Researcher: The target is an MmcQ/YjbR family DNA-binding protein from Phenylobacterium, possibly just one domain of it.

Target sequence: MTSDEFRALVLSFPDVEEGFNMASVVFKANGKVVARLLSQTEAMLAGMTYDERELLLESRPEVFRITPHYKDYRGVIARLAPLDSDTCRLLLERRWREAAPKSLVKAFDAAKERDRGSPA

Starting minibinder, 90 residues: GKVKKIKKKLKKVARVMAKDIKIIKKLQKKGPKSEEDHDEYNEAYDELEYAVKLMDKLRKELEENGGEDDGKDGKYDYDELKKAARKILQ

Computed backbone of the complex, before any changes:
Amino acid sequence: MTSDEFRALVLSFPDVEEGFNMASVVFKANGKVVARLLSQTEAMLAGMTYDERELLLESRPEVFRITPHYKDYRGVIARLAPLDSDTCRLLLERRWREAAPKSLVKAFDAAKERDRGSPA
Amino acid sequence: GKVKKIKKKLKKVARVMAKDIKIIKKLQKKGPKSEEDHDEYNEAYDELEYAVKLMDKLRKELEENGGEDDGKDGKYDYDELKKAARKILQ
């Protein structure tokens, strides 16, 4: 996926706020980091267990990597080009559900149920 | 011109480097404990790493465009900032 597609996907979750510094864009829900857009080609995805990160690094090393300064942080670096949007959405939604207020998650789920029932 | 724009960018980069060095040194001394401490540390680290590379690029561009690179502006010594950054990043 592209960096623009990644940004649009992260911002599609309710109450996600975008912040900027010289190097990167940070996305937060309820004051907690959901993701960072590190460059035009890489993102950091927050909120996974170390076991889950290890599985991603072992199974998809062409997509996922880590640097030493992120070792003690619940997150992984993803190369955007080989990252499919379905995998990205799954990981982002999991962290967003963890970070967002429970009432907002409930509203999100209610909206998904209405949309699932609408199309014939 | 180009030289003035490059020098303006260098001043901005130097200010950012100084800020990030201060944040990182504070958190290294304290030890990052919370997720928020780790977020602040990682943000400053990533920005500092980028800023060092950007400073090198801009100083090279300054010389290529005929500007003199004294390694400083009125507030920051660029070589001192890079020395401090290298200790942190490696």
């Amino acid at each position: 996926m592209t960096s623009d597609e990644f940004r649009a996907l992260v911002l599609s979750f309710p109450d996600v706020e975008e912040g900027f510094n010289m190097a990167s864009v940070v996305f937060k829900a309820n004051g907690k980091v959901v993701a960072r857009l590190l460059s035009q080609t890489e993102a950091m995805l927050a909120g996974m267990t170390y076991d889950e990160r290890e599985l991603l690094l072992e199974s998809r090393p062409e997509v996922f990597r880590i640097t030493p300064h992120y070792k003690d942080y619940r997150g992984v670096i993803a190369r955007l080009a080989p990252l499919d949007s379905d995998t990205c959405r799954l990981l982002l939604e999991r962290r967003w559900r963890e970070a967002a207020p429970k009432s907002l998650v409930k509203a999100f789920d209610a909206a998904k149920e209405r949309d699932r029932g609408s199309p014939a | 011109g180009k030289v003035k724009k490059i020098k303006k960018k260098l001043k901005k980069v130097a200010r950012v480097m100084a800020k990030d060095i201060k944040i990182i040194k504070k958190l290294q001394k304290k030890g990052p404990k919370s997720e928020e401490d780790h977020d602040e540390y990682n943000e400053a680290y990533d920005e500092l790493e980028y800023a060092v590379k950007l400073m090198d690029k801009l100083r090279k561009e300054l010389e290529e465009n005929g500007g003199e690179d004294d390694g400083k502006d009125g507030k920051y010594d660029y070589d001192e900032l890079k020395k401090a950054a290298r200790k942190i990043l490696q």

Where does the binder sit?

Modeller: Mostly its second helix lies across target strands, loops and a helical stretch bearing His69 and Tyr70, while its first helix reaches target Met22. The structures are all predictions, and it is computation, not experiment, that says whether a mutation strengthens, weakens or maintains binding. Each mutant is built on the baseline, the best design so far, and compared with it.

Researcher: What does E36D do? Binder Glu36, in the second helix, has no lasting contact with the target.

Modeller: The predicted effect is neutral, so the starting design remains the baseline. Asp36 finds no lasting partner either, which probably explains why shortening the side chain matters little here.

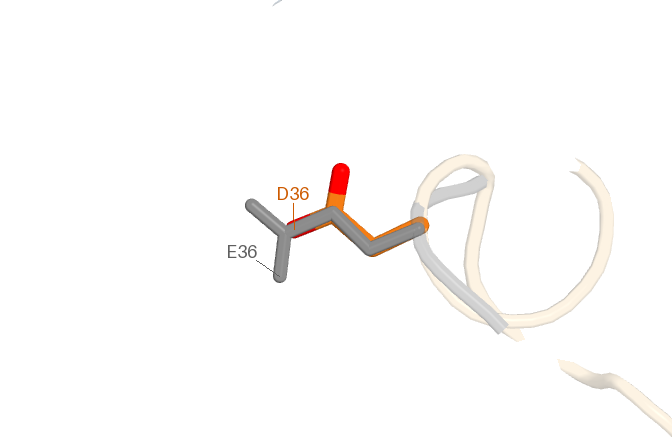
E36D, with no target residue near enough to draw; close-ups show old side chains in gray, new ones in orange and target residues in blue. Only one of the repeated predictions is pictured each time, with dashes for its possible hydrogen bonds; the text goes by what most predictions agree on, which may be fewer bonds.

Researcher: And E43I? Binder Glu43, further along that helix, lies against target Arg36 and forms a salt bridge with it.

Modeller: This mutant ranks far better and becomes the baseline. Ile43 rests against target Val26 and Arg36. Binder Asp46 takes over the salt bridge to that arginine, and binder Asn42 gains contact with target Tyr73. The likely benefit is that a nonpolar side chain covers the valine while the arginine still has an acidic partner.

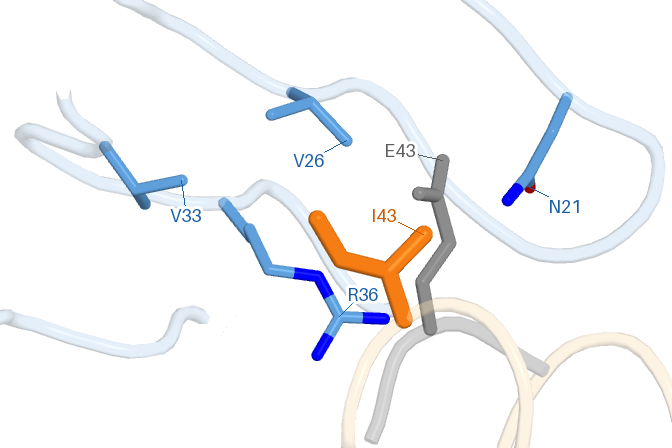
E43I beside target Asn21, Val26, Val33 and Arg36.

Researcher: What about K12R, E36P and E47P together? Binder Lys12, in the first helix, has no regular partner, and Glu36 grazes target Lys32. Binder Glu47, in the second helix, contacts target Asn21 and Met22 and hydrogen-bonds to the Met22 backbone.

Modeller: It is a far poorer predicted binder, with no reliable placement on the target. Two prolines could distort the main binding helix, and Pro47 cannot supply the glutamate's hydrogen bond, but no single mutation can be blamed.

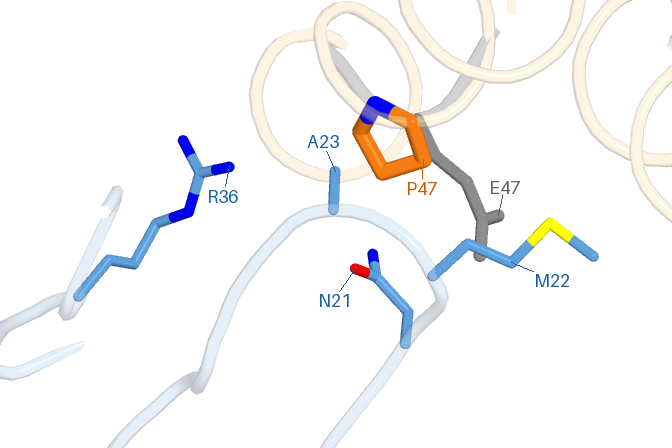
E47P, overlaid on the baseline pose, with target Asn21, Met22, Ala23 and Arg36.

Researcher: Take D39A, E47D and Y50F. Binder Asp39 touches target Val33 and Tyr73, hydrogen-bonding to the tyrosine. Binder Glu47 holds target Asn21 and Met22, and binder Tyr50 covers target Met22 and Ala23.

Modeller: The mutant underperforms in silico. Ala39 keeps only Tyr73, while Phe50 keeps the tyrosine's partners. Asp47 still touches Met22 but hydrogen-bonds to Asn21 and the Ala23 backbone. Binder Ile43 gains target Asn21, whereas binder Val13 loses Met22 and binder Asn42 loses Tyr73. A shifted fit around Met22 may be the cost, though the mutations are not separated.

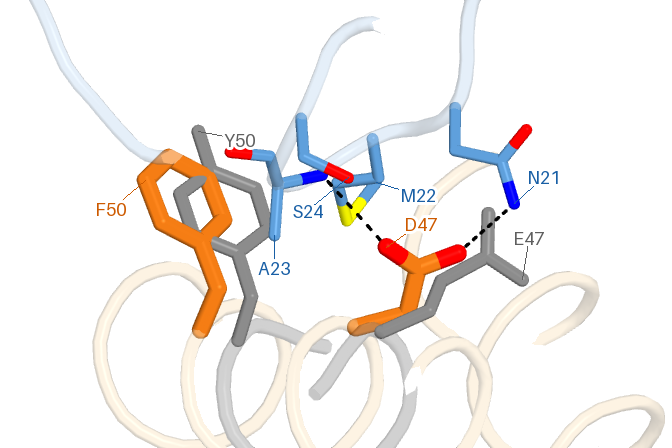
E47D and Y50F near target Asn21, Met22, Ala23 and Ser24.

Researcher: How do H38M, D39A and Y45H fare? Binder His38 leans on target Asp72 and Tyr73, Asp39 on target Val33 and Tyr73, and Tyr45 on target His69.

Modeller: Their predicted effect is strongly negative, and no trustworthy complex emerges. All three alter the binder's grip on the target stretch from His69 to Tyr73, perhaps too much at once.

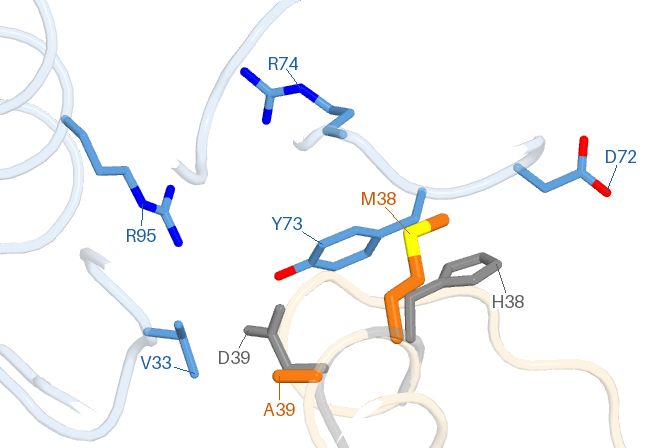
D39A and H38M, overlaid on the baseline pose, with target Val33, Asp72, Tyr73 and Arg74.

Researcher: What happens with E47K alone? Binder Glu47 sits against target Asn21 and Met22, bonded to the Met22 backbone.

Modeller: It ranks far worse, and its position on the target is uncertain. Glutamate can accept a hydrogen bond from a backbone NH and lysine cannot. The positive charge may also be unwelcome near target Arg36.

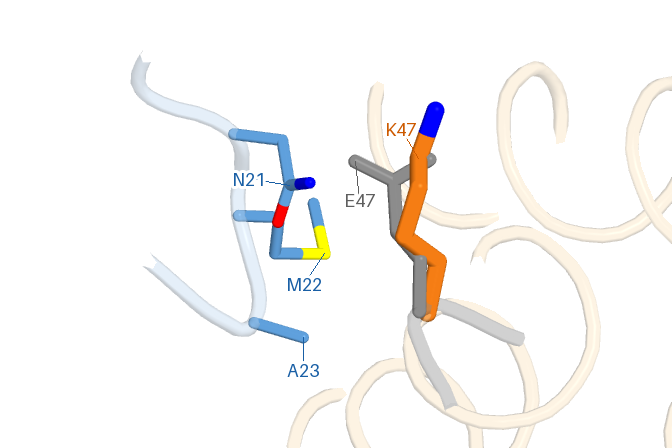
E47K with target Asn21, Met22 and Ala23.

Researcher: And E35P? Binder Glu35, early in the second helix, forms salt bridges with target Arg74 and Arg95 but lies near the like-charged target Glu98.

Modeller: It ranks about level, so the baseline stands. Pro35 has no persistent target contact; binder Val13 also loses target Met22, and binder Asn42 loses target His69. Proline is often tolerated near the start of a helix, and relief from repulsion may offset the lost bridges.

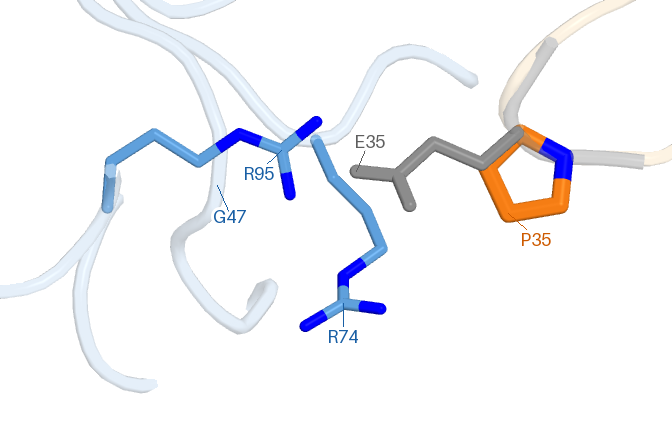
E35P with target Gly47, Arg74 and Arg95.

Researcher: Consider E36D, D39A and N42V. Binder Glu36 only brushes target Lys32, and Asp39 contacts target Val33 and Tyr73, with a hydrogen bond to the latter. Binder Asn42 lies against target His69, Tyr70 and Tyr73.

Modeller: This is a better predicted binder, and all three mutations enter the baseline. Asp36 forms a salt bridge with Lys32. Ala39 and Val42 keep their predecessors' neighbours, without the hydrogen bond at 39. Binder Glu35 settles against target Arg74 and releases Arg95. Small nonpolar side chains plausibly suit this aromatic patch because they cost less to remove from water, but the credit belongs to the combination.

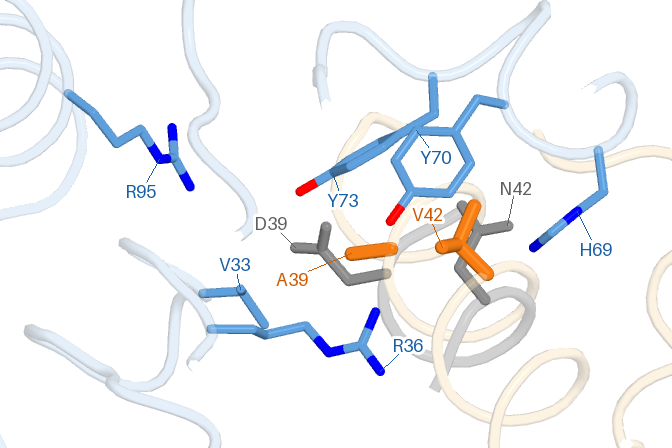
N42V and D39A among target Val33, His69, Tyr70 and Tyr73.

Researcher: What does E47D do by itself? Binder Glu47 now touches target Asn21, Met22 and Ala23, still bonded to the Met22 backbone.

Modeller: The predicted effect is negative. Asp47 retains only a hydrogen bond, now to the Ala23 backbone. Since the charge is unchanged, glutamate's extra methylene seems to matter, providing both reach and contact surface.

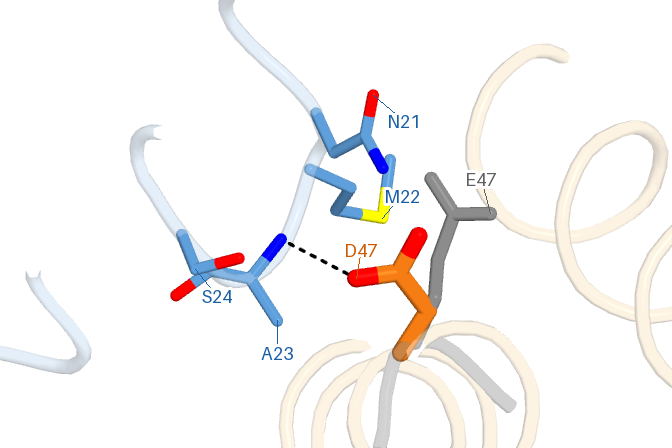
E47D beside target Asn21, Met22, Ala23 and Ser24.

Researcher: How about E35W, H38L and I43W? Binder Glu35 lies on target Arg74, with a salt bridge and a backbone hydrogen bond. Binder His38 touches target Asp72 and Tyr73 and bonds to the Asp72 backbone. Binder Ile43 meets target Val26 and Arg36.

Modeller: The mutant underperforms badly in silico, with no dependable binding arrangement. Tryptophan may be too bulky, and polar contacts are sacrificed at 35 and 38, but the individual costs are unknown.

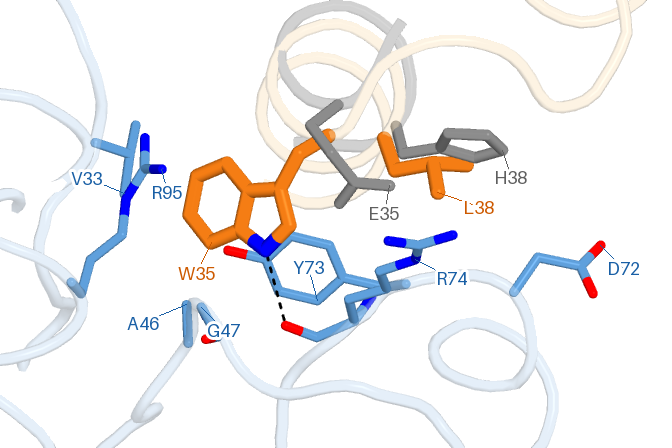
E35W and H38L near target Val33, Asp72, Tyr73, Arg74 and Arg95.

Researcher: And D36M? Binder Asp36 makes the salt bridge to target Lys32.

Modeller: That ranks far worse. Met36 merely skims target Gly31. Binder Glu35 trades its packing and salt bridge with target Arg74 for a bridge to Arg95, binder Ala39 leaves target Val33, and binder Asp46 gains a hydrogen bond to target Tyr70. Although E36D was neutral in the starting design, the aspartate now appears to help seat this end of the helix.

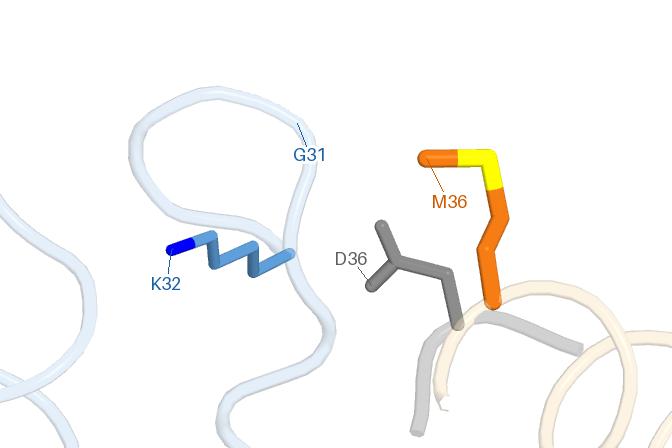
D36M with target Gly31 and Lys32.

Researcher: What comes of D36T, H38P and E47N? Binder Asp36 pairs with target Lys32, His38 contacts target Asp72 and Tyr73, and Glu47 lies along target Asn21 to Ala23.

Modeller: A much poorer predicted binder results, and it cannot be placed with confidence. It removes two acids whose replacement has already proved costly and puts proline within the helix. Any of these could contribute.

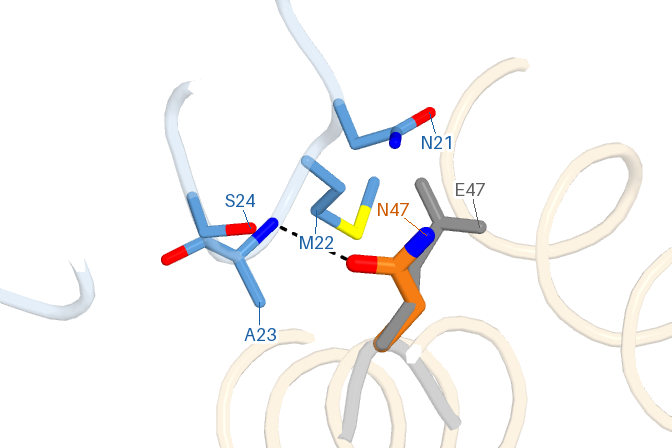
E47N near target Asn21, Met22, Ala23 and Ser24.

Researcher: What about I43F? Binder Ile43 rests on target Val26 and Arg36.

Modeller: The predicted effect is strongly negative. Phe43 touches the same residues, but binder Asp36 loses its bridge to target Lys32 and binder Ala39 loses target Val33. The larger ring probably props the helix away from the surface, so being hydrophobic is not enough.

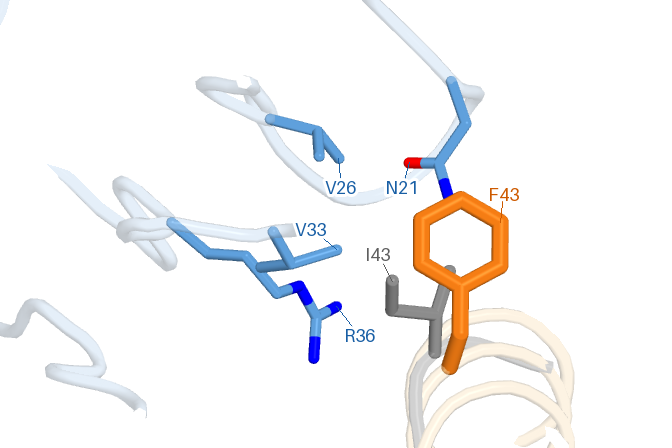
I43F among target Asn21, Val26, Val33 and Arg36.

Researcher: Take A39R, V42L and L54V. Binder Ala39 touches target Val33 and Tyr73, Val42 meets target His69, Tyr70 and Tyr73, and Leu54, further down the helix, just reaches target Met22.

Modeller: Together they rank far worse, leaving no credible pose. Larger side chains at 39 and 42 may crowd the target's rings, and arginine brings positive charge to an already basic surface. Neither explanation is tested separately.

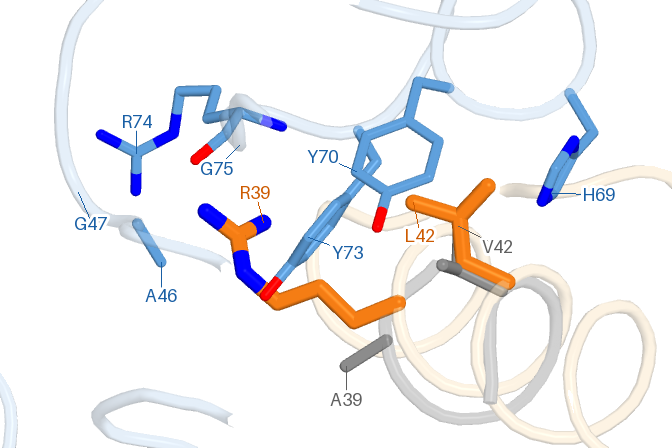
A39R and V42L, overlaid on the baseline pose, with target His69, Tyr70, Tyr73 and Arg74.

Researcher: And H38A? Binder His38 lies against target Asp72 and Tyr73 and hydrogen-bonds to the Asp72 backbone.

Modeller: It outperforms the baseline in silico and replaces it. Ala38 keeps only the contact with Tyr73, so the contacts do not explain the gain. Alanine's strong preference for helices, or its easier fit beside the ring, might.

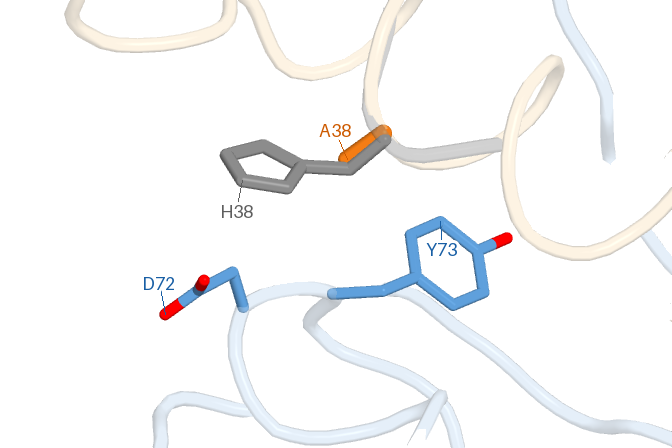
H38A beside target Asp72 and Tyr73.

Researcher: How do D36E, A39D and V42A do? Binder Asp36 bridges to target Lys32, Ala39 touches target Val33 and Tyr73, and Val42 contacts target His69, Tyr70 and Tyr73.

Modeller: They make a far poorer predicted binder. Glu36 has no stable partner, and Ala42 reaches only Tyr70. Asp39 keeps both neighbours and restores the hydrogen bond to Tyr73, while binder Glu35 again abandons target Arg74 for Arg95. The lost Lys32 bridge and thinner aromatic packing may outweigh that bond, though their shares are unclear.

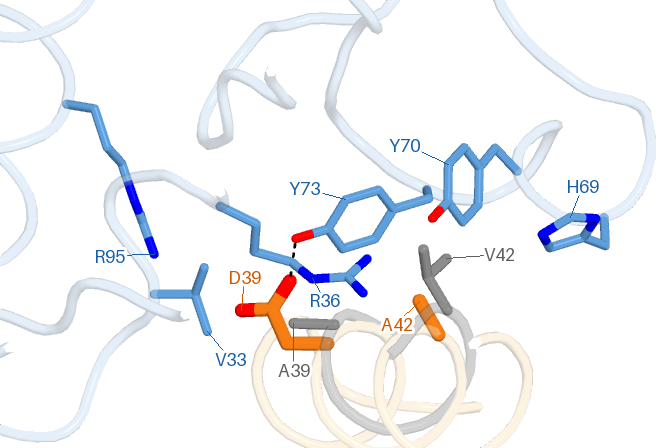
V42A and A39D among target Val33, His69, Tyr70 and Tyr73.

Researcher: What does V42E do? Binder Val42 nestles against target His69, Tyr70 and Tyr73.

Modeller: It underperforms heavily in silico. Glu42 touches His69 and Tyr73 and hydrogen-bonds to the Tyr70 backbone. Binder Asp36 still touches target Lys32 but moves its salt bridge to Arg95, and binder Glu40 pairs with target Lys28. Binder Val13 loses target Met22, and binder Tyr50 loses target Ala23. A long, charged side chain among these rings probably unsettles the whole fit.

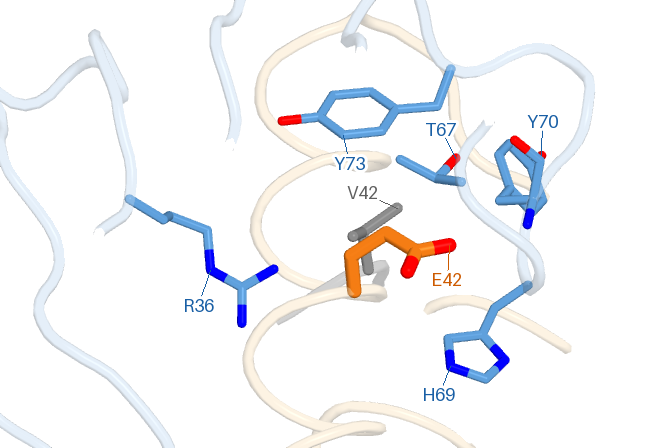
V42E with target Arg36, His69, Tyr70 and Tyr73.

Researcher: Which design is best overall?

Modeller: The baseline formed by H38A. It carries E36D, H38A, D39A, N42V and E43I, ranks far better than the start and has a confidently predicted interface.

Its sequence: GKVKKIKKKLKKVARVMAKDIKIIKKLQKKGPKSEDDAAEYVIAYDELEYAVKLMDKLRKELEENGGEDDGKDGKYDYDELKKAARKILQ

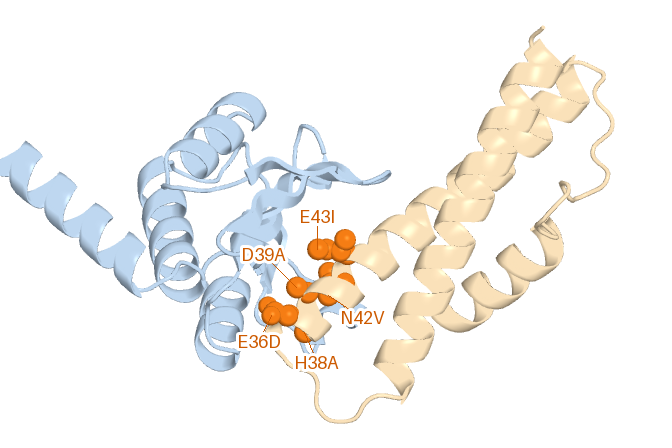
The whole final complex, with the target pale blue, the binder pale orange and side chains that differ from the start as orange spheres.

Researcher: So what does this target want from a binder?

Modeller: The predictions favor a helix with a compact nonpolar centre and well-placed acids around it. Binder Ile43, over target Val26 and Arg36, gives the clearest single gain. Binder Ala38, Ala39 and Val42 sit against target Tyr73, with Val42 also meeting His69 and Tyr70, although the support for Ala39 and Val42 comes partly from a combined mutant.

Among the binder's acids, Asp36 pairs with target Lys32, Asp46 pairs with target Arg36, and Glu47 has the length to lie along target Asn21 and Met22 and bond to the backbone. Binder Glu35 reaches target Arg74 but was replaceable in an earlier baseline. Binder Val13, Val16, Tyr50 and Leu54 surround target Met22, and binder Tyr45 covers target His69, though none of these, nor Asp46, is tested alone.

The predictions disfavor an aromatic ring at binder position 43, glutamate at 42, methionine in place of Asp36, and shortening or reversing the charge of Glu47. More tentatively, they argue against bulk at 39 and 42 and proline beyond the start of the binding helix.